Side-chain requirements of a nanobody against the UPF0342 protein lwe2240

A helical surface that mixes hydrophobic side chains with glutamines and charged residues poses two demands: a binder must cover the nonpolar patches without leaving their polar neighbours short of hydrogen bonds. This problem was examined for a nanobody against the UPF0342 protein lwe2240 of Listeria welshimeri serovar 6b. All structures and outcomes came from computation, not experiment.

Target sequence: MAVNIYDLAHDLDKGIRETPEFLSLQDAYREVNENADAKAKFERFRDVQVTIQEKQMTGQEIDDETVNVAQEVAQEVQENELIVKLMEKEQAMSTIINDLNRIIMTPLQDLYNVSND

Starting nanobody: QVQLQESGGGLVQPGSSLRLSCAASGFYFLFYIMHWVRQAPGKGPEWVSSIIVILGITNYATSVKGRFSISRDNPSKTLYLQMNSLRPEDSAVYYCAAELYQFPGLDGGSLAYRGQGTQVTVSS

Here is the predicted structure of the unmutated complex.
């Protein structure tokens, strides 16, 4: 009887949703979206990231206007306690995702004689 | 033209300390996550530590937590790894790497840039 790996993957999805890290991330995300000032600053930070990503992917230089906006937005993020909390919870959750990805990759790493210890 | 240049490696005895540096240029340092990754001969890459540059929020692999400390200096665009209580299994080429912080960071992309590495050898 063959294992359905997608059933196991759905079990992992359920497990992730129940972790303290995920629940804390949900709460932090909600707090940002319920505060109009934090939400606006969060959205501006995301808009700048999209602009930077687009310019780097297309080989364009980042112009002075974009640099000036990025500096303003970076300061706003640093000063907003709700956004700082959200970024901290994202990092905690990212650790779990990185660990899970490492575990998932071990069969291929073992096959190609690549160690993950 | 992105450049990541590691330095500070060497040959040391178990229990010793080393401090690695990585000089970064050619990208907008503040909007990145910086990483240390190491690779021992015949083994795959192993993530060691990360720092969200804008906030200084750090993260560590279980194997180094409590012994290694990541930091950065934003004005000089320099990443550091303080390695204490070194063990023979810490021997590896250590690379610094950069990825753009994408909010939310859970979808963080592949390592976009990687340096040439610096050798750390811990020999009894």
């Amino acid at each position: 009887m063959a294992v359905n790996i997608y059933d196991l993957a759905h079990d992992l999805d359920k497990g992730i949703r129940e972790t303290p890290e995920f629940l804390s991330l949900q709460d932090a995300y909600r707090e940002v979206n319920e505060n109009a000032d934090a939400k606006a600053k969060f959205e501006r930070f995301r808009d700048v990231q999209v602009t930077i990503q687009e310019k780097q992917m297309t080989g364009q230089e980042i112009d002075d206007e974009t640099v000036n906006v990025a500096q303003e937005v970076a300061q706003e993020v640093q000063e907003n306690e709700l956004i700082v909390k959200l970024m901290e919870k994202e990092q905690a959750m990212s650790t779990i995702i990185n660990d899970l990805n490492r575990i998932i990759m071990t069969p291929l790493q073992d096959l190609y004689n690549v160690s993950n210890d | 033209q992105v450049q990541l240049q590691e330095s500070g490696g060497g040959l040391v005895q178990p229990g010793s300390s080393l401090r690695l540096s990585c000089a970064a240029s050619g990208f907008y340092f503040l909007f990145y996550i910086m990483h240390w990754v190491r690779q021992a001969p015949g083994k795959g890459p192993e993530w060691v530590s990360s720092i969200i540059v804008i906030l200084g929020i750090t993260n560590y692999a279980t194997s180094v937590k409590g012994r290694f400390s990541i930091s950065r200096d934003n004005p000089s665009k320099t990443l550091y790894l303080q390695m204490n209580s070194l063990r023979p299994e810490d021997s590896a080429v250590y690379y610094c790497a950069a990825e753009l912080y994408q909010f939310p960071g859970l979808d963080g992309g592949s390592l976009a840039y990687r340096g040439q590495g610096t050798q750390v050898t811990v020999s009894s």

Numbering runs sequentially along each chain, not by an antibody scheme. Residues belong to the nanobody unless assigned to the target. Each mutant was compared with the parent sequence, the best design at that point.

(1) Tyr28→His altered a CDR1 residue that lay against target Val67 and Ala70 and hydrogen-bonded to the former's backbone. Predicted binding was stronger than for the parent sequence, and the swap was kept. Histidine met target Ile62 in a shifted pose that also rearranged the contacts of Phe31, so the benefit may have come from reseating the loop.

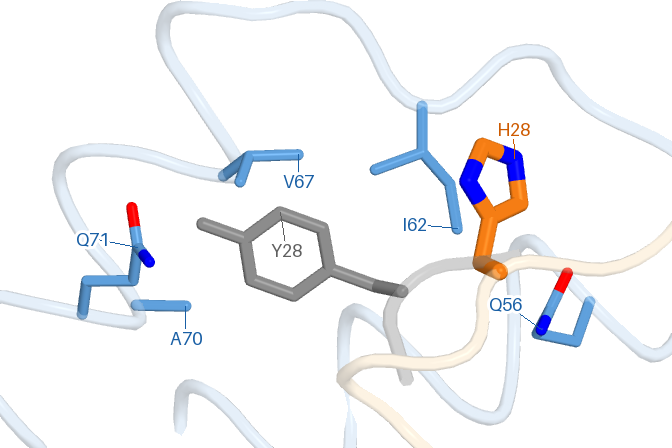
Tyr28→His, with the old side chain gray, the new one orange, and target residues, including Ile62, Val67 and Ala70, blue. In every panel, a dashed line is a polar contact in that particular model; the text follows the consensus of the predictions, so the two can differ.

(2) Pro104→Arg replaced a CDR3 residue that grazed target Arg46 and Glu90. Computed affinity went down, and the swap was dropped. Arginine lay against target Arg46, suggesting repulsion between the positive charges.

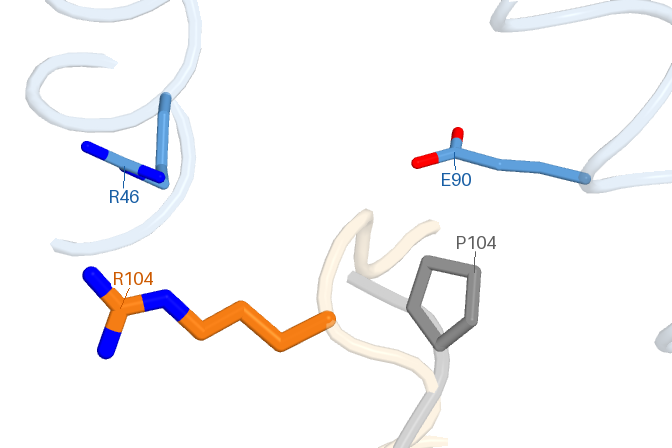
Pro104→Arg beside target Arg46 and Glu90.

(3) Leu55→Tyr/Tyr101→Met changed a CDR2 leucine contacting target Phe45, Ala74, Val77, Gln78 and Met87, and a CDR3 tyrosine touching target Phe45 and Gln49. Modelling suggested far looser binding, and the parent sequence stood. No reliable pose emerged; tyrosine may have crowded the leucine's niche, but the swaps were not separated.

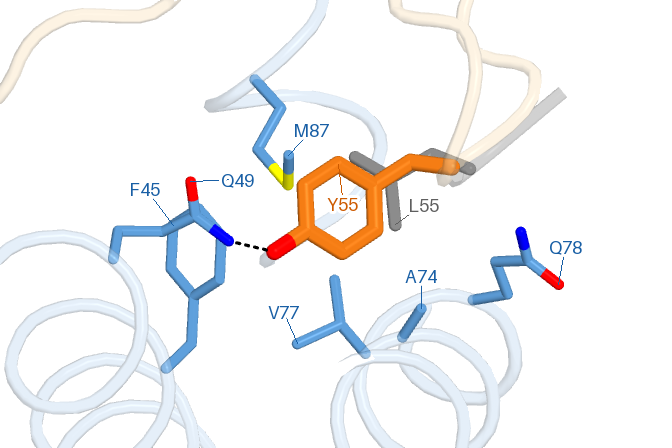
Leu55→Tyr among target Phe45, Ala74, Val77 and Met87.

(4) Leu106→Gln/Gly109→Asp altered two CDR3 residues lacking steady target contacts. Per the model, recognition was greatly impaired, and the pair was discarded. The nanobody could not be placed with confidence, and the contacts offered no explanation.

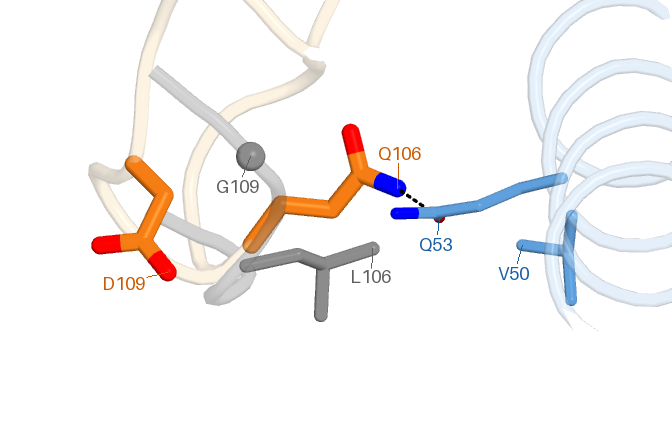
Leu106→Gln/Gly109→Asp near target Val50 and Gln53.

(5) Tyr32→His/Tyr101→Val replaced one ring that skimmed target Gln56 and another resting on target Phe45 and Gln49. Predicted binding was probably weaker, so the parent sequence remained. His32 still skimmed target Gln56, while Val101 only brushed target Gln49 and His28 left target Ile62. Thinner packing may have mattered, although neither swap could be singled out.

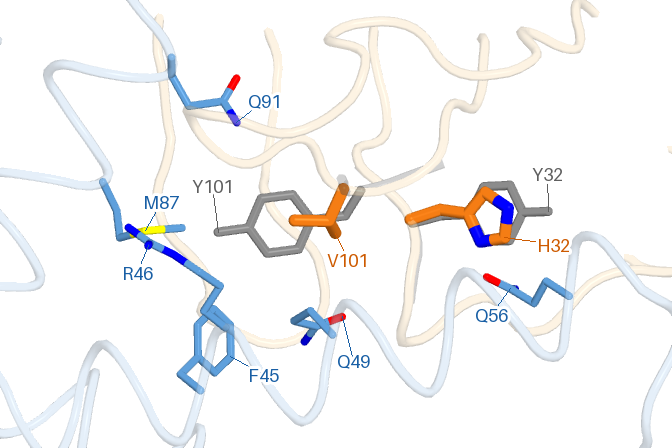
Tyr32→His/Tyr101→Val with target Phe45, Gln49 and Gln56.

(6) Ile33→Trp/Gln102→Ser changed a CDR1 residue in marginal contact with target Gln91 and a CDR3 residue lying against target Gln53. Computed affinity fell, and neither swap was retained. Tryptophan reached target Ser94, serine grazed target Gln49, and the pose shifted. Added bulk at one site or lost reach at the other may have unseated the loops.

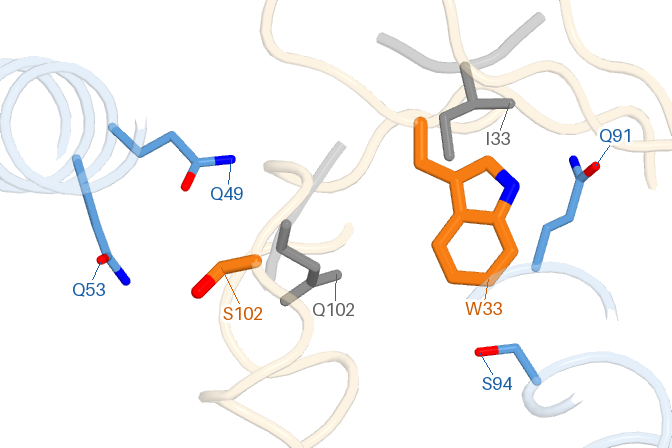
Ile33→Trp/Gln102→Ser with target Gln49, Gln53, Gln91 and Ser94.

(7) Phe31→Val/Ile54→Tyr altered a CDR1 ring set among target Ile52, Ile62, Val67 and Ala70, and a CDR2 residue covering target Ala70 and Ala74. Modelled binding loosened sharply, and the mutant was set aside. No dependable pose was found. Valine may have left a hydrophobic gap, or tyrosine may have been too large against the helix.

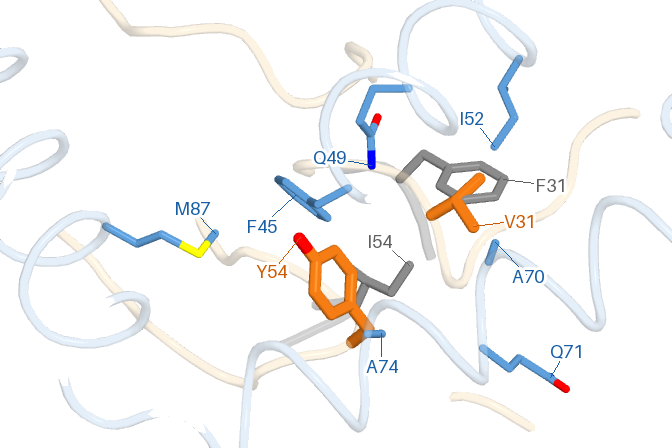
Phe31→Val/Ile54→Tyr with target Phe45, Ile52, Ala70 and Ala74.

(8) Leu100→Gln replaced a CDR3 side chain resting on target Gln56. The model indicated impaired recognition, so leucine stayed. Glutamine hydrogen-bonded to target Gln53 and Gln56, but Phe31 and Leu55 lost hydrophobic contacts. Because an amide must give up water to form such bonds, they plausibly repaid too little of the lost packing.

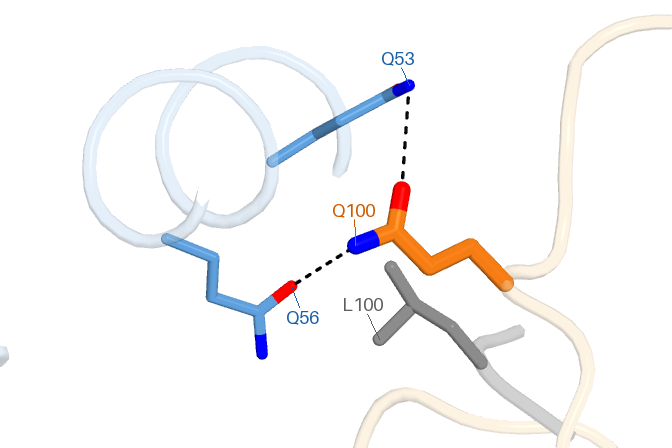
Leu100→Gln beside target Gln53 and Gln56.

(9) His28→Ile/Ile52→Val changed the histidine touching target Ile62 and a CDR2 residue touching target Gln91. Predicted binding was stronger, and this mutant became the parent sequence. Ile28 engaged target Ile52, Ile62, Val67 and Ala70, while Val52 kept its predecessor's contact. The pose shifted, returning Phe31 to target Phe45 and Val48. An aliphatic residue at position 28 likely suited this nonpolar cluster, although its contribution was not isolated.

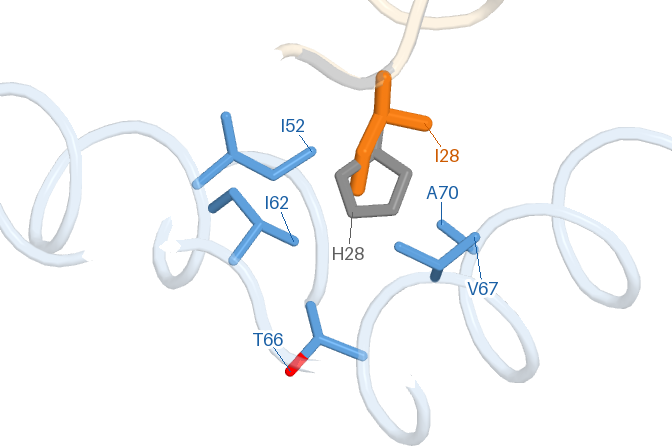
His28→Ile near target Ile52, Ile62, Val67 and Ala70, with the old nanobody overlaid on the new pose.

(10) Ile33→Thr/Leu106→Gln replaced one residue that brushed target Gln91 and another with no stable partner. Computed affinity rose slightly, and both swaps were carried forward. Thr33 made no steady contact, whereas Gln106 hydrogen-bonded to target Gln49 and Gln53. Tyr32 and Gln102 lost hydrogen bonds, perhaps limiting the pair's benefit.

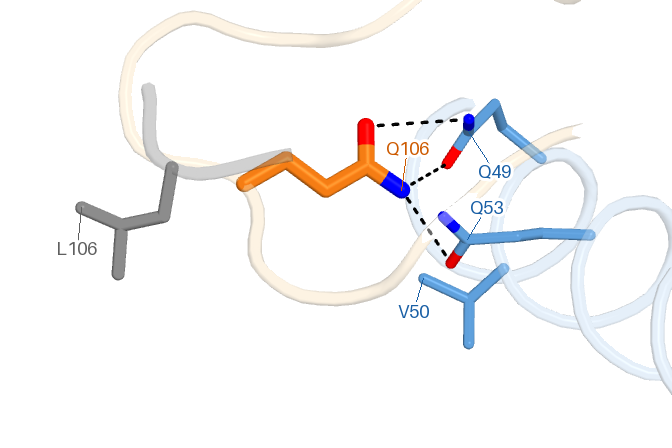
Leu106→Gln near target Gln49, Val50 and Gln53, with the old nanobody overlaid on the new pose.

(11) Gly109→Asp added a side chain where the backbone hydrogen-bonded to target Gln53. The modelled complex suggested essentially unchanged binding, and glycine was retained. Aspartate preserved the bond and touched target Met57. Since Gln106 and Asp109 together had fared badly in mutant 4, their effect apparently depended on the surrounding sequence or pose.

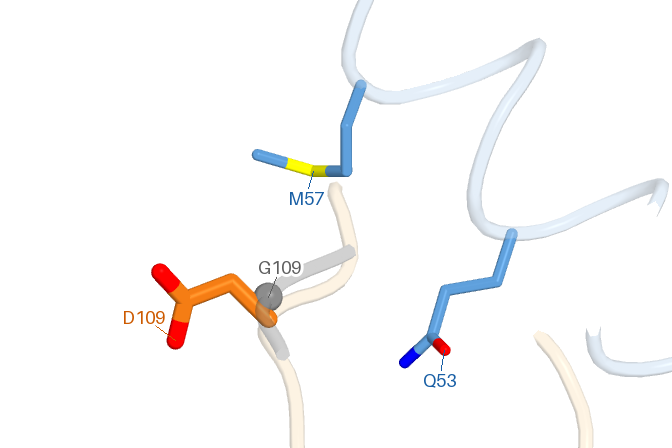
Gly109→Asp beside target Gln53 and Met57.

(12) Leu111→Val shortened a CDR3 residue that met target Gln56 through packing and a backbone hydrogen bond. Per the model, recognition remained intact, and the parent sequence stood. Valine kept both interactions, suggesting that leucine's extra length was dispensable.

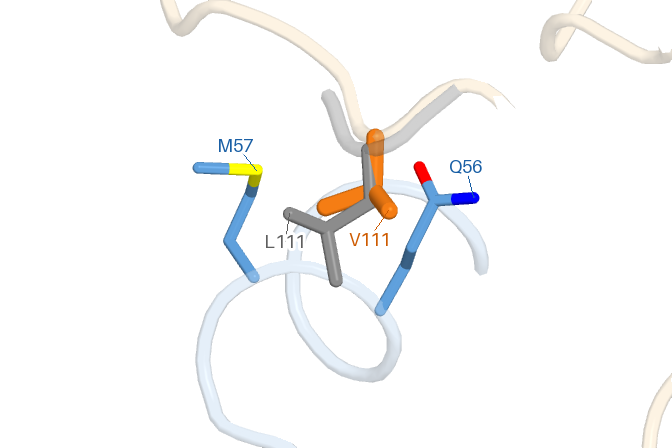
Leu111→Val beside target Gln56 and Met57.

(13) Tyr101→Asn removed a ring that covered target Phe45 and Met87 and hydrogen-bonded to target Glu90; its backbone bonded to target Gln49. Computed affinity was about level, and the swap was not adopted. Only the backbone bond survived, implying that the ring contributed little or that a new contact between Ile54 and target Met87 compensated.

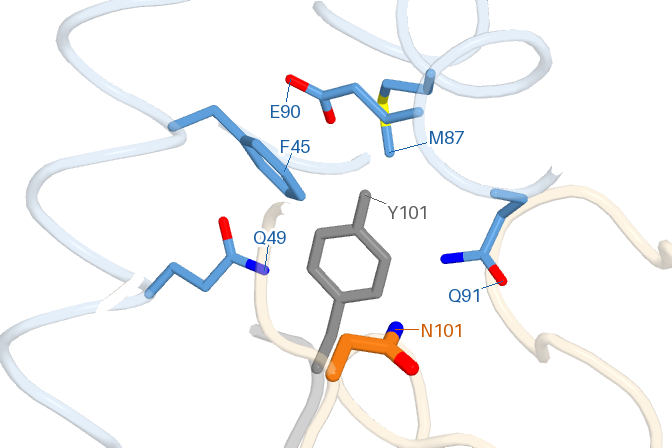
Tyr101→Asn with target Phe45, Gln49, Met87 and Glu90.

(14) Phe31→Leu replaced the ring now surrounded by target Phe45, Val48, Gln49, Ile52 and Ala70. Predicted binding was weaker than for the parent sequence, so phenylalanine stayed. Leucine reached only target Phe45, and Ile28 lost most of its packing. The larger ring probably both filled this hollow and positioned CDR1.

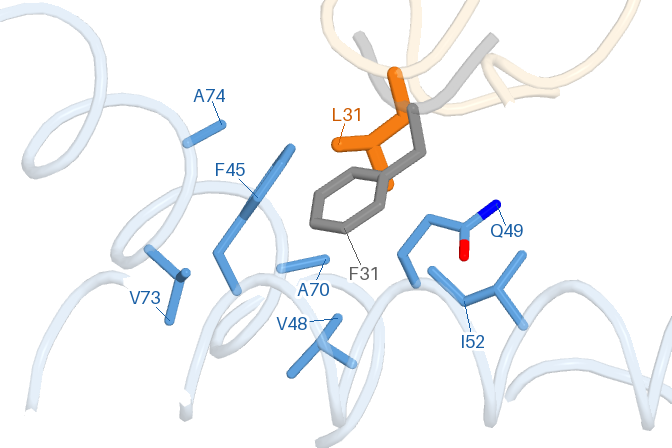
Phe31→Leu among target Phe45, Val48, Gln49, Ile52 and Ala70.

(15) Tyr101→Phe/Leu111→Val removed the hydroxyl bonded to target Glu90 and trimmed the residue lying on target Gln56. Modelling suggested no appreciable change in binding, and neither swap was kept. Both residues preserved their packing and backbone bonds, so the hydroxyl appeared unnecessary.

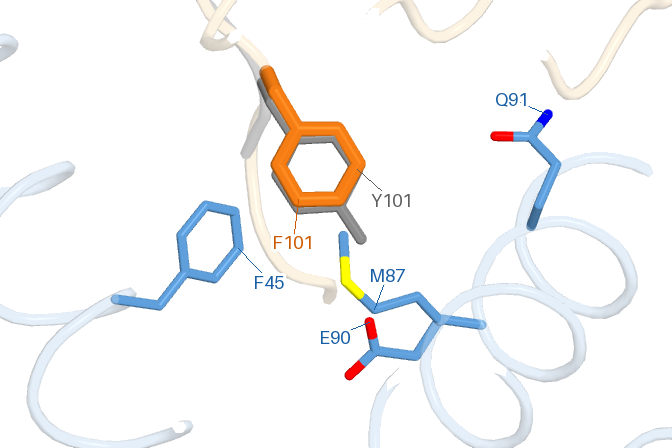
Tyr101→Phe with target Phe45, Met87 and Glu90.

(16) Asn59→Leu altered a CDR2 residue lightly touching target Thr95. Recognition was predicted to stay much the same, and asparagine remained. Leucine settled against target Gln91 while Val52 lost that contact, possibly an even exchange.

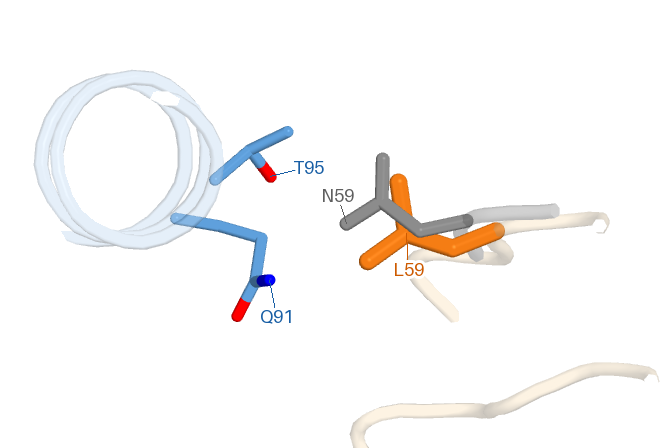
Asn59→Leu beside target Gln91 and Thr95.

(17) Ser110→Thr added a methyl group to a CDR3 residue skirting target Gln56 and Met57. Predicted binding was equivalent, leaving the parent sequence unchanged. Threonine only brushed those residues and target Gln53, presumably burying too little surface to matter.

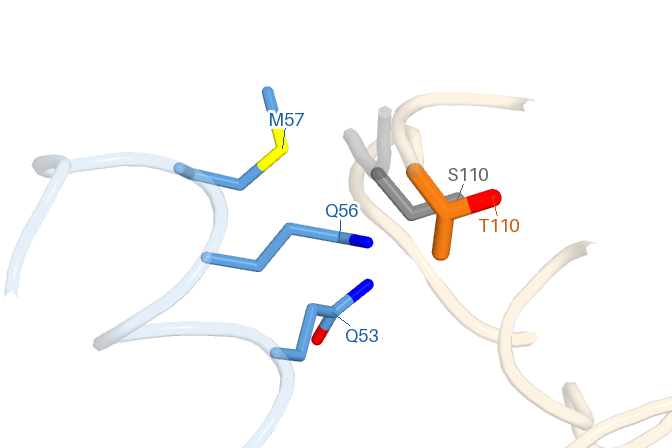
Ser110→Thr near target Gln53, Gln56 and Met57.

(18) Pro104→Ile replaced the proline that by now rested on target Glu90. Computed affinity went up, and the swap was kept. Isoleucine maintained that contact and reached target Met93, probably burying more nonpolar surface without the charge that arginine had introduced.

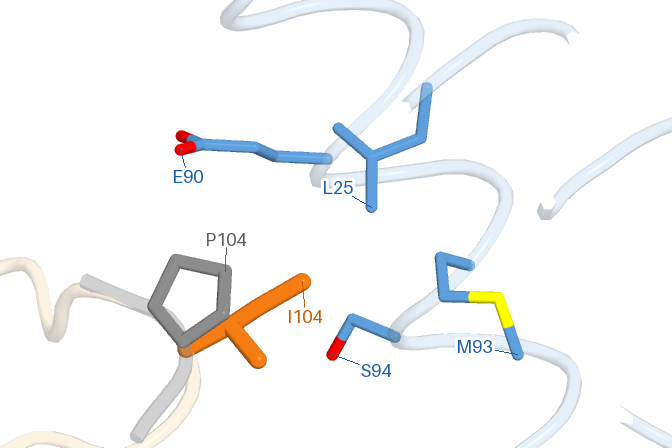
Pro104→Ile with target Leu25, Glu90, Met93 and Ser94.

The best design was mutant 18, which carried Tyr28→Ile/Ile33→Thr/Ile52→Val/Pro104→Ile/Leu106→Gln. It was predicted to bind far better than the starting nanobody, through a confidently modelled interface.

Final sequence: QVQLQESGGGLVQPGSSLRLSCAASGFIFLFYTMHWVRQAPGKGPEWVSSIVVILGITNYATSVKGRFSISRDNPSKTLYLQMNSLRPEDSAVYYCAAELYQFIGQDGGSLAYRGQGTQVTVSS

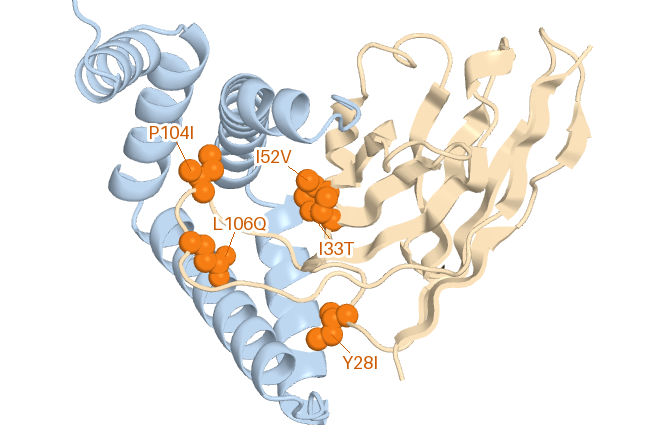
The final complex, with the target pale blue, the nanobody pale orange, and side chains differing from the start as orange spheres.

Overall, the predictions favored hydrophobic packing bordered by hydrogen bonds. In CDR1, this meant an aromatic ring at position 31 against target Phe45, Val48 and Ile52, accompanied by an aliphatic residue at 28 against target Ile62, Val67 and Ala70. In CDR2, Ile54 and Leu55 covered the target surface around Ala74, Val77 and Met87, although neither was varied alone. In CDR3, the predictions preferred leucine at 100 and isoleucine at 104, while Gln106, adopted together with Thr33, offered an amide to target Gln49 and Gln53. Positions 59, 101, 109, 110 and 111 tolerated swaps in the later parent sequence without predicted gain. The models disfavored a smaller side chain at 31, a positive charge at 104 near target Arg46, and glutamine at 100 despite its added hydrogen bonds. On the weaker evidence of paired swaps, they also argued against bulky aromatics at 33, 54 and 55.